Student: A tyrosine on one of the target's strands meets a phenylalanine from one binder helix and a lysine from another. The target is a bacterial HTH LytTR-type domain-containing protein, and its partner is a 91-residue minibinder.

The target reads: MKVSIRKITDREKEQVIIECVHITPEIEDIKAYASLKGTELSGITLEQLMIRFRLEDVYYFEALDEKVFAYTKEKVCQVKMRLYEVEEFYKAYHFVRCSKSVVLNLMLLDSISPALNGRFFAHMKNGEKVIISRQYAPELKRIVMGGERDEK

The starting binder reads: MTDEERAREIIRQIEAAIAAGESVNAIFDLLNRLLPVARDKEQLREAFPRLKQAAENYPDKDNRSELLRIVIKFFVEQGVADEYMDELESQ

Folding the sequences together gives this model.
């Protein structure tokens, strides 16, 4: 694939154009990456500090008492999004609902394992095990087990 | 230093940080440092009631509930506080 960069001065006209004969899964992956890669979010820590962080550094979002918290490698902070907005807007970056209150970053998932009462643990790359509830386990398990590809 | 010895020291630091009213994110940082060395389930099972009680008495009343949830969630995720799993999921 040939790649080129043209510098412009008007930020509103910045774009990525992919010229292809066929829209392949590889082309779709590049498009999804370009759409959401480098996305930054703003949040407020529990100490009332305004911070910015990258979407790719979020392990999961969790709703509690009508607030949504981002759990990143370094900090827990509140974001102004509702959980259903997180699920909808970041689906293309492989954020997936794993319970009524959690949207998980599949890009940072290592594996899943059984837990009590039909639940599963999502083993995250930082060593954390996030609960996948019974209702959501079938779809997540299908995605992980149907993906015998790259990590292996 | 062994992972068990390192984990013991970090657990002591978490307990002290909670008691001193250090920020939730400072305590979160300590929990993240505990993750890679938290291999001994019996060690964690012994630590859980101490850290839970410390979080219940966290001096910063405004953030006590969030800290308590973060602590409980950490130990449920390590497989040593399964009785709290329903509580975490229902919120």
């Amino acid at each position: 694939m040939k790649v080129s960069i043209r510098k412009i001065t008007d930020r509103e006209k910045e774009q990525v154009i992919i010229e292809c004969v066929h829209i392949t899964p590889e082309i779709e992956d590049i498009k999804a990456y370009a759409s959401l890669k480098g996305t930054e979010l703003s949040g407020i820590t529990l100490e009332q500090l305004m911070i910015r962080f990258r979407l790719e550094d979020v392990y999961y979002f969790e709703a509690l008492d009508e607030k949504v918290f981002a759990y990143t490698k370094e900090k827990v902070c509140q974001v102004k999004m509702r959980l259903y907005e997180v699920e909808e807007f970041y689906k293309a970056y492989h954020f997936v609902r794993c319970s009524k209150s959690v949207v998980l970053n599949l890009m940072l998932l290592d594996s899943i394992s059984p837990a009590l009462n039909g639940r599963f643990f999502a083993h995250m790359k930082n060593g954390e095990k996030v609960i996948i509830s019974r209702q959501y386990a079938p779809e997540l398990k299908r995605i992980v087990m149907g993906g015998e590809r790259d990590e292996k | 230093m062994t992972d068990e010895e390192r984990a013991r020291e970090i657990i002591r630091q978490i307990e002290a940080a909670i008691a001193a009213g250090e920020s939730v994110n400072a305590i979160f940082d300590l929990l993240n440092r505990l993750l890679p060395v938290a291999r001994d389930k019996e060690q964690l099972r012994e630590a859980f009631p101490r850290l839970k009680q410390a979080a219940e008495n966290y001096p910063d009343k405004d953030n006590r509930s969030e800290l308590l949830r973060i602590v409980i969630k950490f130990f449920v995720e390590q497989g040593v506080a399964d009785e709290y799993m329903d509580e975490l999921e229902s919120q």

Tutor: That is target Tyr71, part of a surface covered by binder helices 2, 4 and 5. All the structures and binding effects we discuss are computed, not measured. Each variant is compared with its parent, the best design so far.

Student: Binder Phe28, in helix 2, rests against target Tyr71, Lys75 and Val76. Is Phe28→Gln likely to strengthen binding?

Tutor: No, it is predicted to weaken it greatly, and no reliable bound arrangement emerges. A polar amide probably cannot replace the ring's broad nonpolar surface. Phe28 stays.

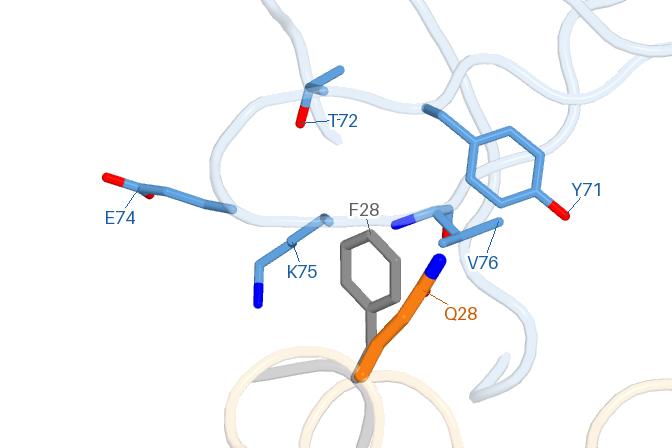
Phe28→Gln overlaid on the parent's pose, with the old side chain gray, the new one orange, and target residues including Tyr71, Lys75 and Val76 blue. Each close-up shows one of several predicted models, with close polar atoms joined by dashes; the text goes by what most predictions agree on, which may be fewer bonds.

Student: Binder Val24, in the same helix, touches target Leu46 and makes a backbone hydrogen bond to Glu47. Explain what Val24→Leu does to binding.

Tutor: It impairs predicted binding, so valine stays. The binder's placement becomes uncertain; perhaps the longer side chain fits poorly beside Leu46.

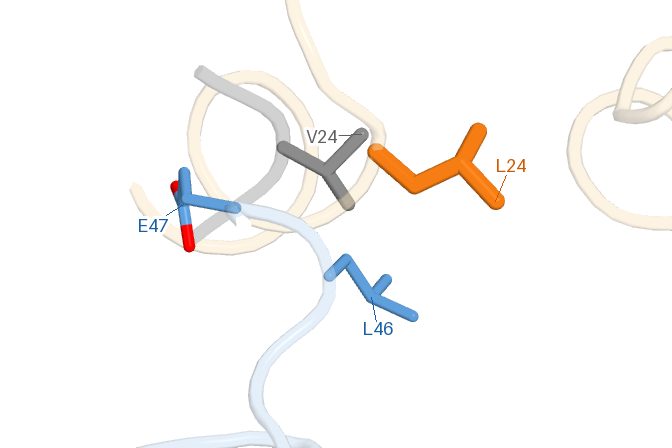
Val24→Leu beside target Leu46 and Glu47.

Student: Binder Asp29, also in helix 2, only grazes target Glu74. Does Asp29→Arg bring stronger binding than the parent's?

Tutor: Yes, stronger binding is predicted, and this becomes the parent. Arginine settles against Glu74. The likely benefit is the removal of a negative charge next to an acidic target residue.

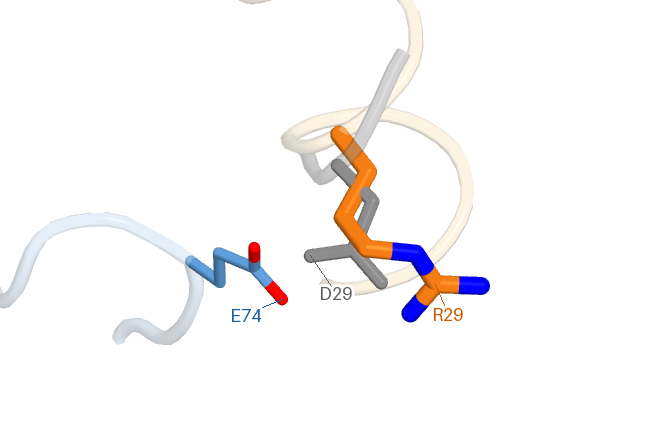
Asp29→Arg beside target Glu74.

Student: In helix 5, binder Met85 lies against target Arg119 and Phe121. Does the Met85→Arg variant hold on as well as before?

Tutor: No, it is expected to hold on far less well, and it is dropped. There is no dependable pose to inspect, but it presumably trades hydrophobic packing for a positive charge beside Arg119.

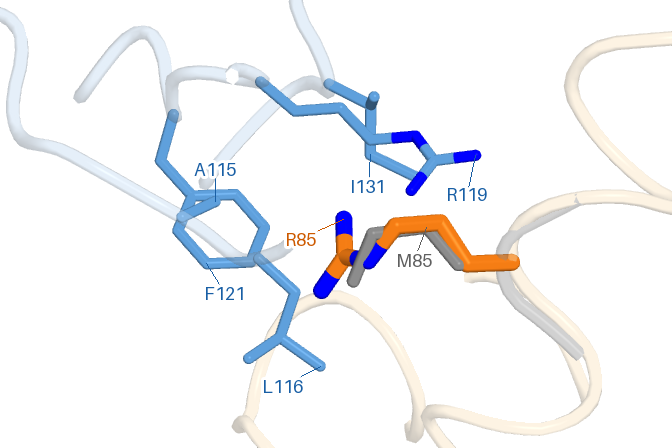
Met85→Arg overlaid on the parent's pose, near target Leu116, Arg119, Phe121 and Ile131.

Student: Back at binder Val24, next to target Leu46 and Glu47, what happens if we go with Val24→Phe?

Tutor: Predicted binding gets weaker, so the parent stands. Phenylalanine keeps both contacts and reaches target Val76, but binder Asn63 loses a hydrogen bond to the backbone of target Leu46. The added bulk may displace its neighbours.

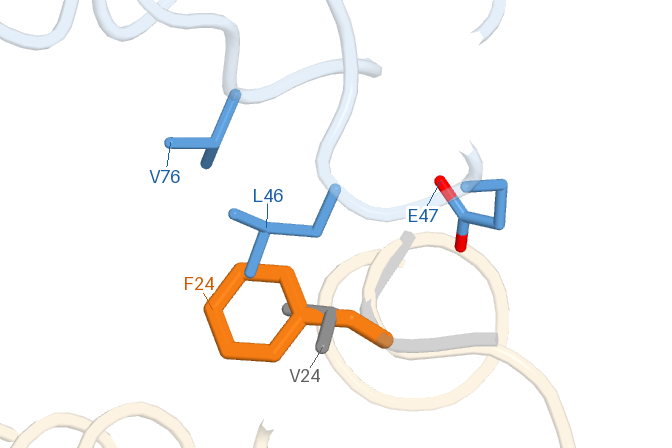
Val24→Phe with target Leu46, Glu47 and Val76.

Student: Binder Asp82, in helix 5, touches target Leu116. Is Asp82→Asn likely to strengthen binding?

Tutor: No, it is predicted to be neutral and is not kept. Asparagine still touches Leu116, and binder Gln91 gains a contact with target Ser101. The charge at position 82 seems to matter little.

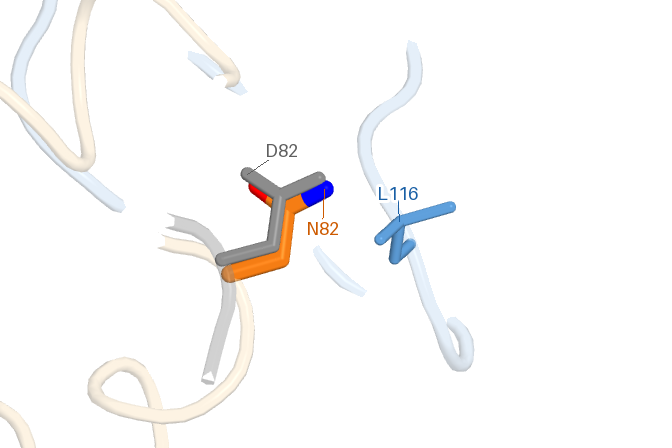
Asp82→Asn beside target Leu116.

Student: In helix 4, binder Arg69 forms a salt bridge with target Glu62 and leans on Leu64. Explain what Arg69→His does.

Tutor: It greatly enhances computed binding and is carried forward. Histidine hydrogen-bonds to Glu62 and lies against both residues. Binder Lys73 now also packs against Glu62, although binder Leu88 loses its packing with target Ile131. A compact ring may fit this spot better than a long, flexible arginine while still giving the acid a partner.

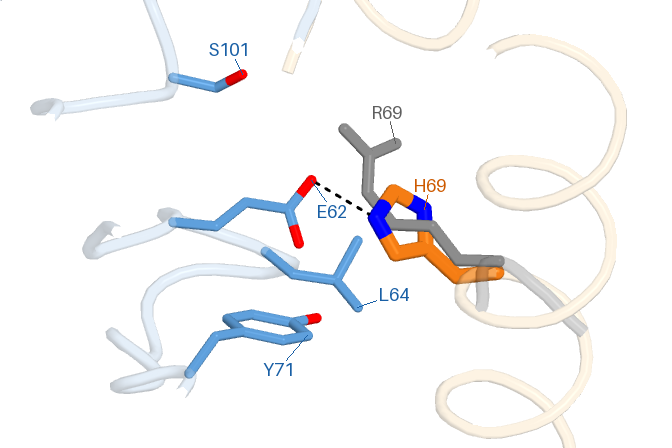
Arg69→His with target Glu62, Leu64, Tyr71 and Ser101.

Student: In this parent, binder Val24 still meets target Leu46 and Glu47. Does a Val24→Leu variant of it hold on as well?

Tutor: No, its predicted hold is far weaker, and valine remains. Leucine keeps both contacts, while binder Glu89 loses touch with target Ile131. That hardly explains so large a drop, though both larger residues tried here fare worse than valine.

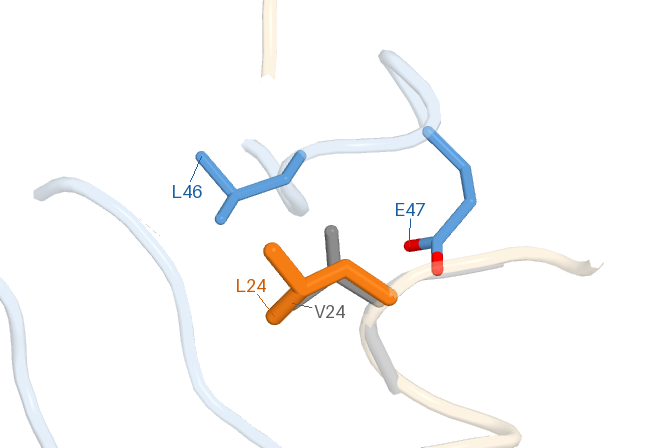
Val24→Leu next to target Leu46 and Glu47.

Student: In helix 2, binder Asn25 touches target Lys75 and hydrogen-bonds to the backbone of Val76, while binder Asn32 bonds to the backbone of target Lys73. What happens with Asn25→His and Asn32→Gln together?

Tutor: Modelled binding gets much weaker, with no clear docking position, so both asparagines stay. Hydrogen bonds to a backbone demand precise reach and direction, which these replacements may lack. Either mutation, or both, could be responsible.

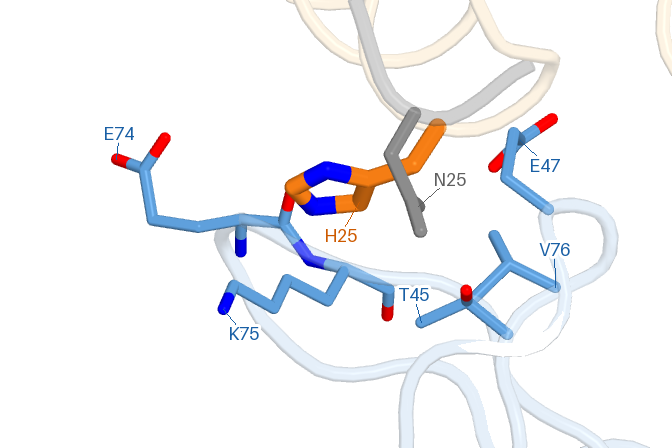
Asn25→His overlaid on the parent's pose, near target Glu47, Lys75 and Val76.

Student: Binder Glu66, in helix 4, contacts target Leu46 and Phe69 and forms a salt bridge with Lys67. Is Glu66→Arg likely to strengthen binding?

Tutor: No, it is predicted to weaken it and is set aside. Arginine keeps the nonpolar contacts but puts a positive charge near Lys67. That repulsion plausibly outweighs a new salt bridge between binder Lys73 and target Glu128.

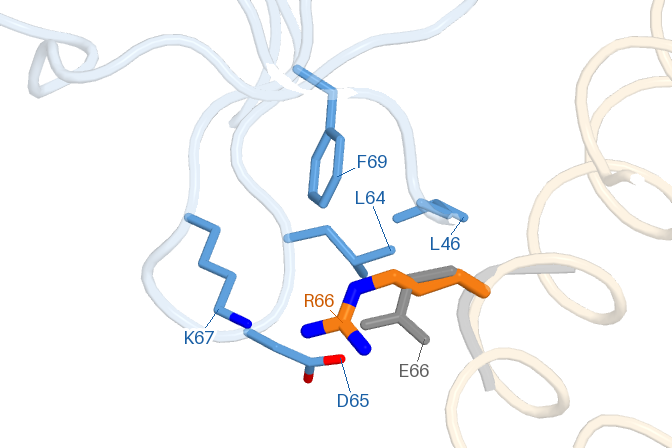
Glu66→Arg with target Leu46, Lys67 and Phe69.

Student: Binder Glu77, in helix 4, touches target Lys129 and the like-charged Glu128, and binder Asp82 touches target Leu116. Explain what Glu77→Gln with Asp82→Glu does.

Tutor: The pair leaves predicted binding about unchanged and is not adopted. Gln77 hydrogen-bonds to Glu128 and the backbone of Lys129, while Glu82 stays on Leu116. Relieving a repulsion looks helpful, so the contacts do not explain the lack of gain.

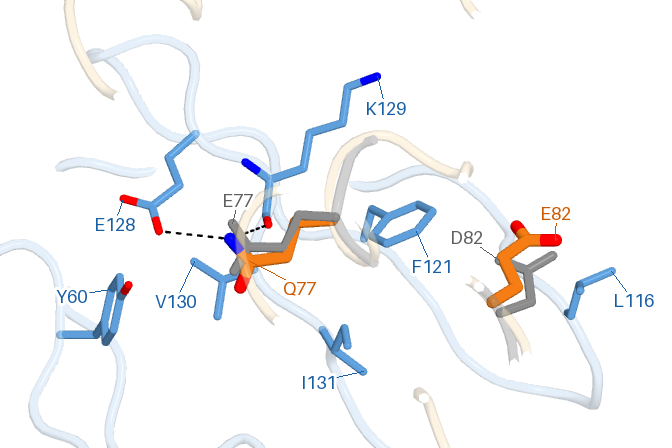
Glu77→Gln and Asp82→Glu with target Leu116, Glu128 and Lys129.

Student: In helix 5, binder Leu88 brushes target Ser101 and Ile131. Binder Glu89 touches target Ile131, pairs with Arg119 and hydrogen-bonds to Ser133. Do Leu88→Val and Glu89→Tyr bring stronger binding?

Tutor: No, computed binding weakens, so neither is kept. Val88 makes no lasting contact, Tyr89 retains only Ile131, and binder Gln91 leaves target Leu64. Losing the salt bridge and hydrogen bond is a plausible cause, but the two mutations cannot be separated here.

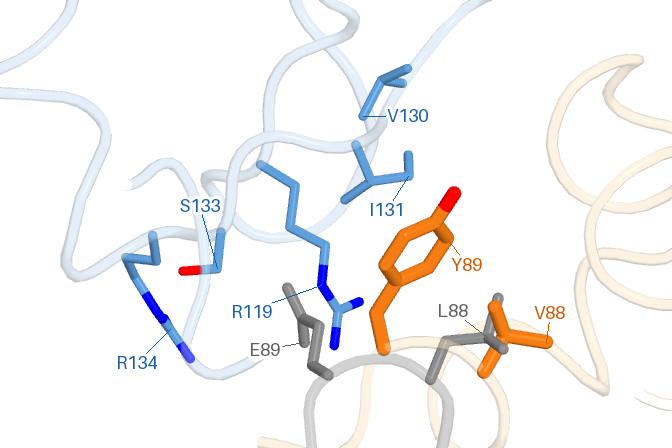
Leu88→Val and Glu89→Tyr with target Arg119, Ile131 and Ser133.

Student: Binder Leu35, in helix 2, sits against target Gly127 and Glu128, and binder Asp86, in helix 5, forms a salt bridge with target Arg119. Does the variant with Leu35→Phe and Asp86→Leu hold on as well?

Tutor: No, it is expected to hold on much less well and is discarded. Its pose is too uncertain to read. The ring might crowd Gly127, the leucine cannot form a salt bridge, and either could matter.

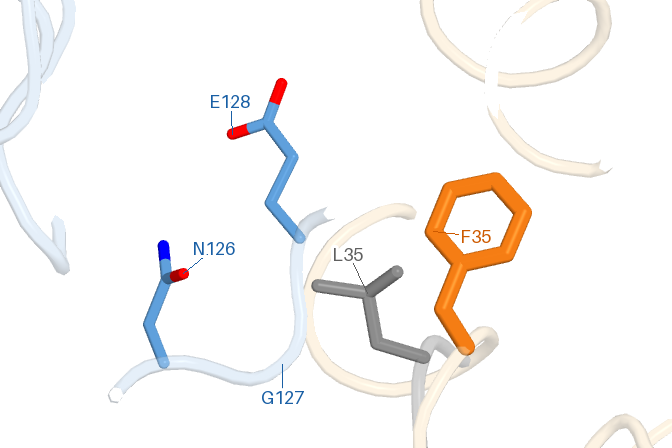
Leu35→Phe overlaid on the parent's pose, near target Asn126, Gly127 and Glu128.

Student: Binder Lys73, in helix 4, hydrogen-bonds to target Tyr60 and Tyr71 and pairs with Glu62. What happens if we go with Lys73→Asn?

Tutor: Predicted binding falls sharply, and no convincing complex forms. Asparagine is short and uncharged, so it probably cannot serve the partners gathered around the lysine's tip. Lysine stays.

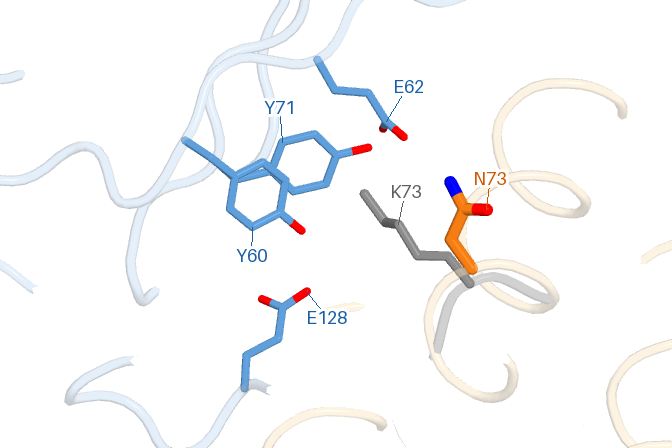
Lys73→Asn overlaid on the parent's pose, near target Tyr60, Glu62 and Tyr71.

Student: Take binder Leu35, on target Gly127 and Glu128, and binder Glu66, by target Leu46, Lys67 and Phe69. Are Leu35→Arg and Glu66→Leu together likely to strengthen binding?

Tutor: Yes, the prediction improves, and this becomes the parent. Arg35 keeps the same neighbours. Leu66 gives up the salt bridge but touches target Leu64 as well as Leu46 and Phe69. Leucine plausibly suits that hydrophobic patch, and arginine the nearby acid, but neither can take the credit alone.

Elsewhere, binder Arg29 gains a hydrogen bond to the backbone of target Glu74, binder Ser65 bonds to target Asp65, and binder Ile70 meets target Tyr71. Binder Ser23, Val24 and Asn63 lose some contacts with the target's Leu46–Glu47 loop.

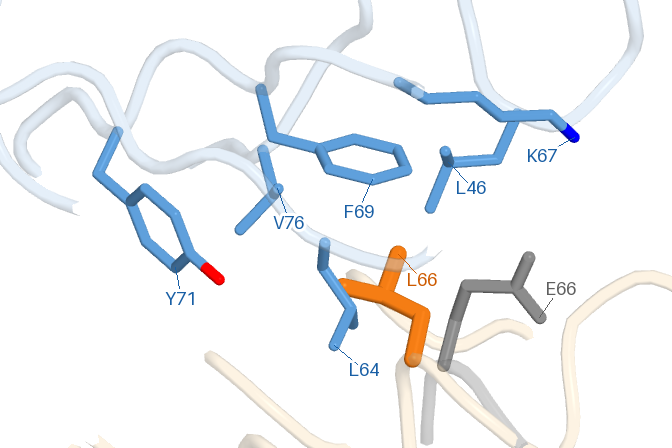
Glu66→Leu with target Leu46, Leu64, Lys67 and Phe69.

Student: So binder Arg29 both touches target Glu74 and bonds to its backbone. Explain what Arg29→Leu does.

Tutor: It leaves modelled binding essentially unchanged, and arginine is retained. Leucine touches Glu74 without the hydrogen bond, and binder Glu89 loses its packing against target Ser133. This suggests the earlier gain owes more to removing aspartate than to adding a positive charge.

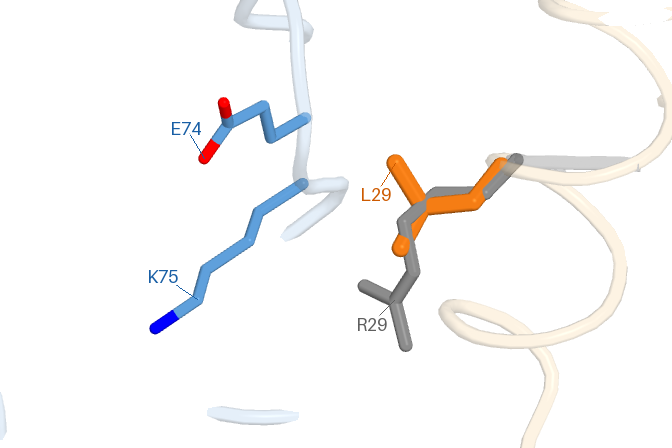
Arg29→Leu beside target Glu74 and Lys75.

Student: Binder Ser90, in the tail after helix 5, has no regular partner on the target. Does Ser90→Asn bring stronger binding?

Tutor: No, predicted binding roughly matches the parent's, so serine stays. Asparagine only skims target Lys100, probably too lightly to matter.

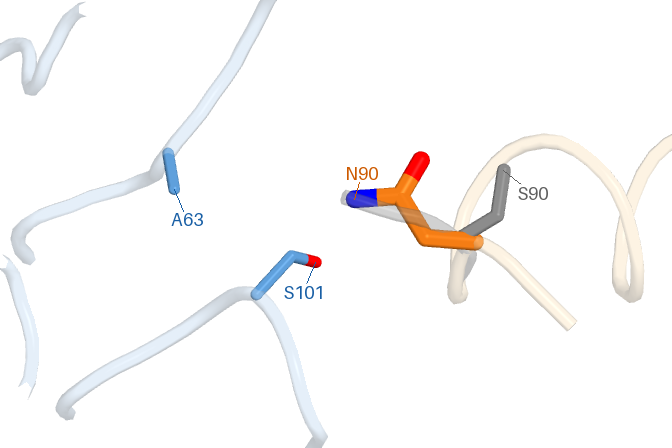
Ser90→Asn with target Ala63 and Ser101.

Student: Binder Ile70, in helix 4, rests on target Tyr71. Does the Ile70→Lys variant hold on as well as before?

Tutor: No, it is predicted to hold on less well and is not kept. Lysine still touches Tyr71 and forms a salt bridge with target Glu128. Binder Asn25 also gains a hydrogen bond to target Glu47, and binder Val76 reaches target Phe121. However, binder Phe28 loses its contacts with target Tyr71, Glu74 and Lys75, which likely costs more than those additions return.

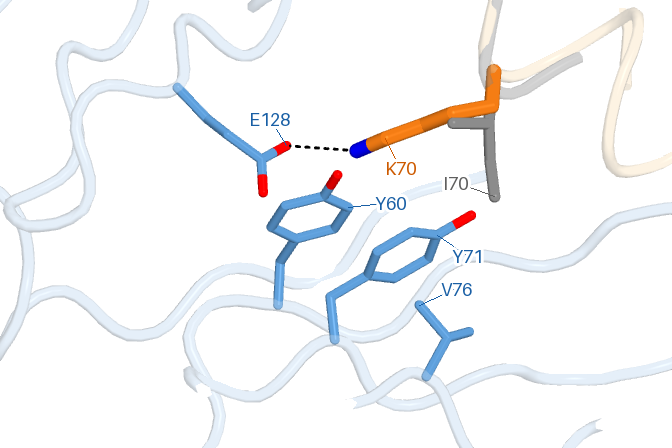
Ile70→Lys with target Tyr60, Tyr71, Val76 and Glu128.

Student: Which design comes out best overall?

Tutor: The one carrying Asp29→Arg, Leu35→Arg, Glu66→Leu and Arg69→His. It is predicted to bind far better than the start, with a confidently modelled interface.

Its sequence is: MTDEERAREIIRQIEAAIAAGESVNAIFRLLNRLRPVARDKEQLREAFPRLKQAAENYPDKDNRSLLLHIVIKFFVEQGVADEYMDELESQ

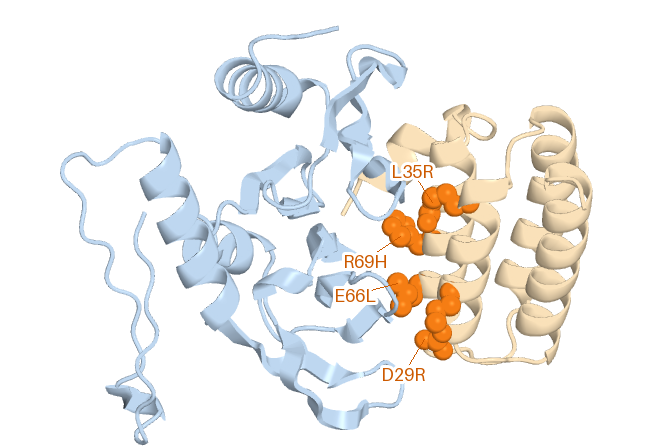
The whole final complex, with the target pale blue, the binder pale orange, and side chains that differ from the start as orange spheres.

Student: What does this target want from a binder?

Tutor: The predictions favor an anchor on each contacting helix: aromatic Phe28 against target Tyr71 and Val76, long, positive Lys73 among target Tyr60, Glu62 and Tyr71, and hydrophobic Met85 against target Arg119 and Phe121. They also favor a small valine at binder position 24, a compact, hydrogen-bonding histidine at 69, and arginine or leucine over aspartate at 29.

Paired mutations give less direct support for binder Leu66 on the hydrophobic patch, Arg35 near target Glu128, asparagines at 25 and 32 for the target's backbone, and acids at 86 and 89 for target Arg119. Binder positions 77, 82 and 90 appear tolerant of conservative changes.

The predictions argue against extra bulk at binder position 24, positive charge at 66, 70 or 85, and any new polar contact that comes at the expense of an anchor's packing.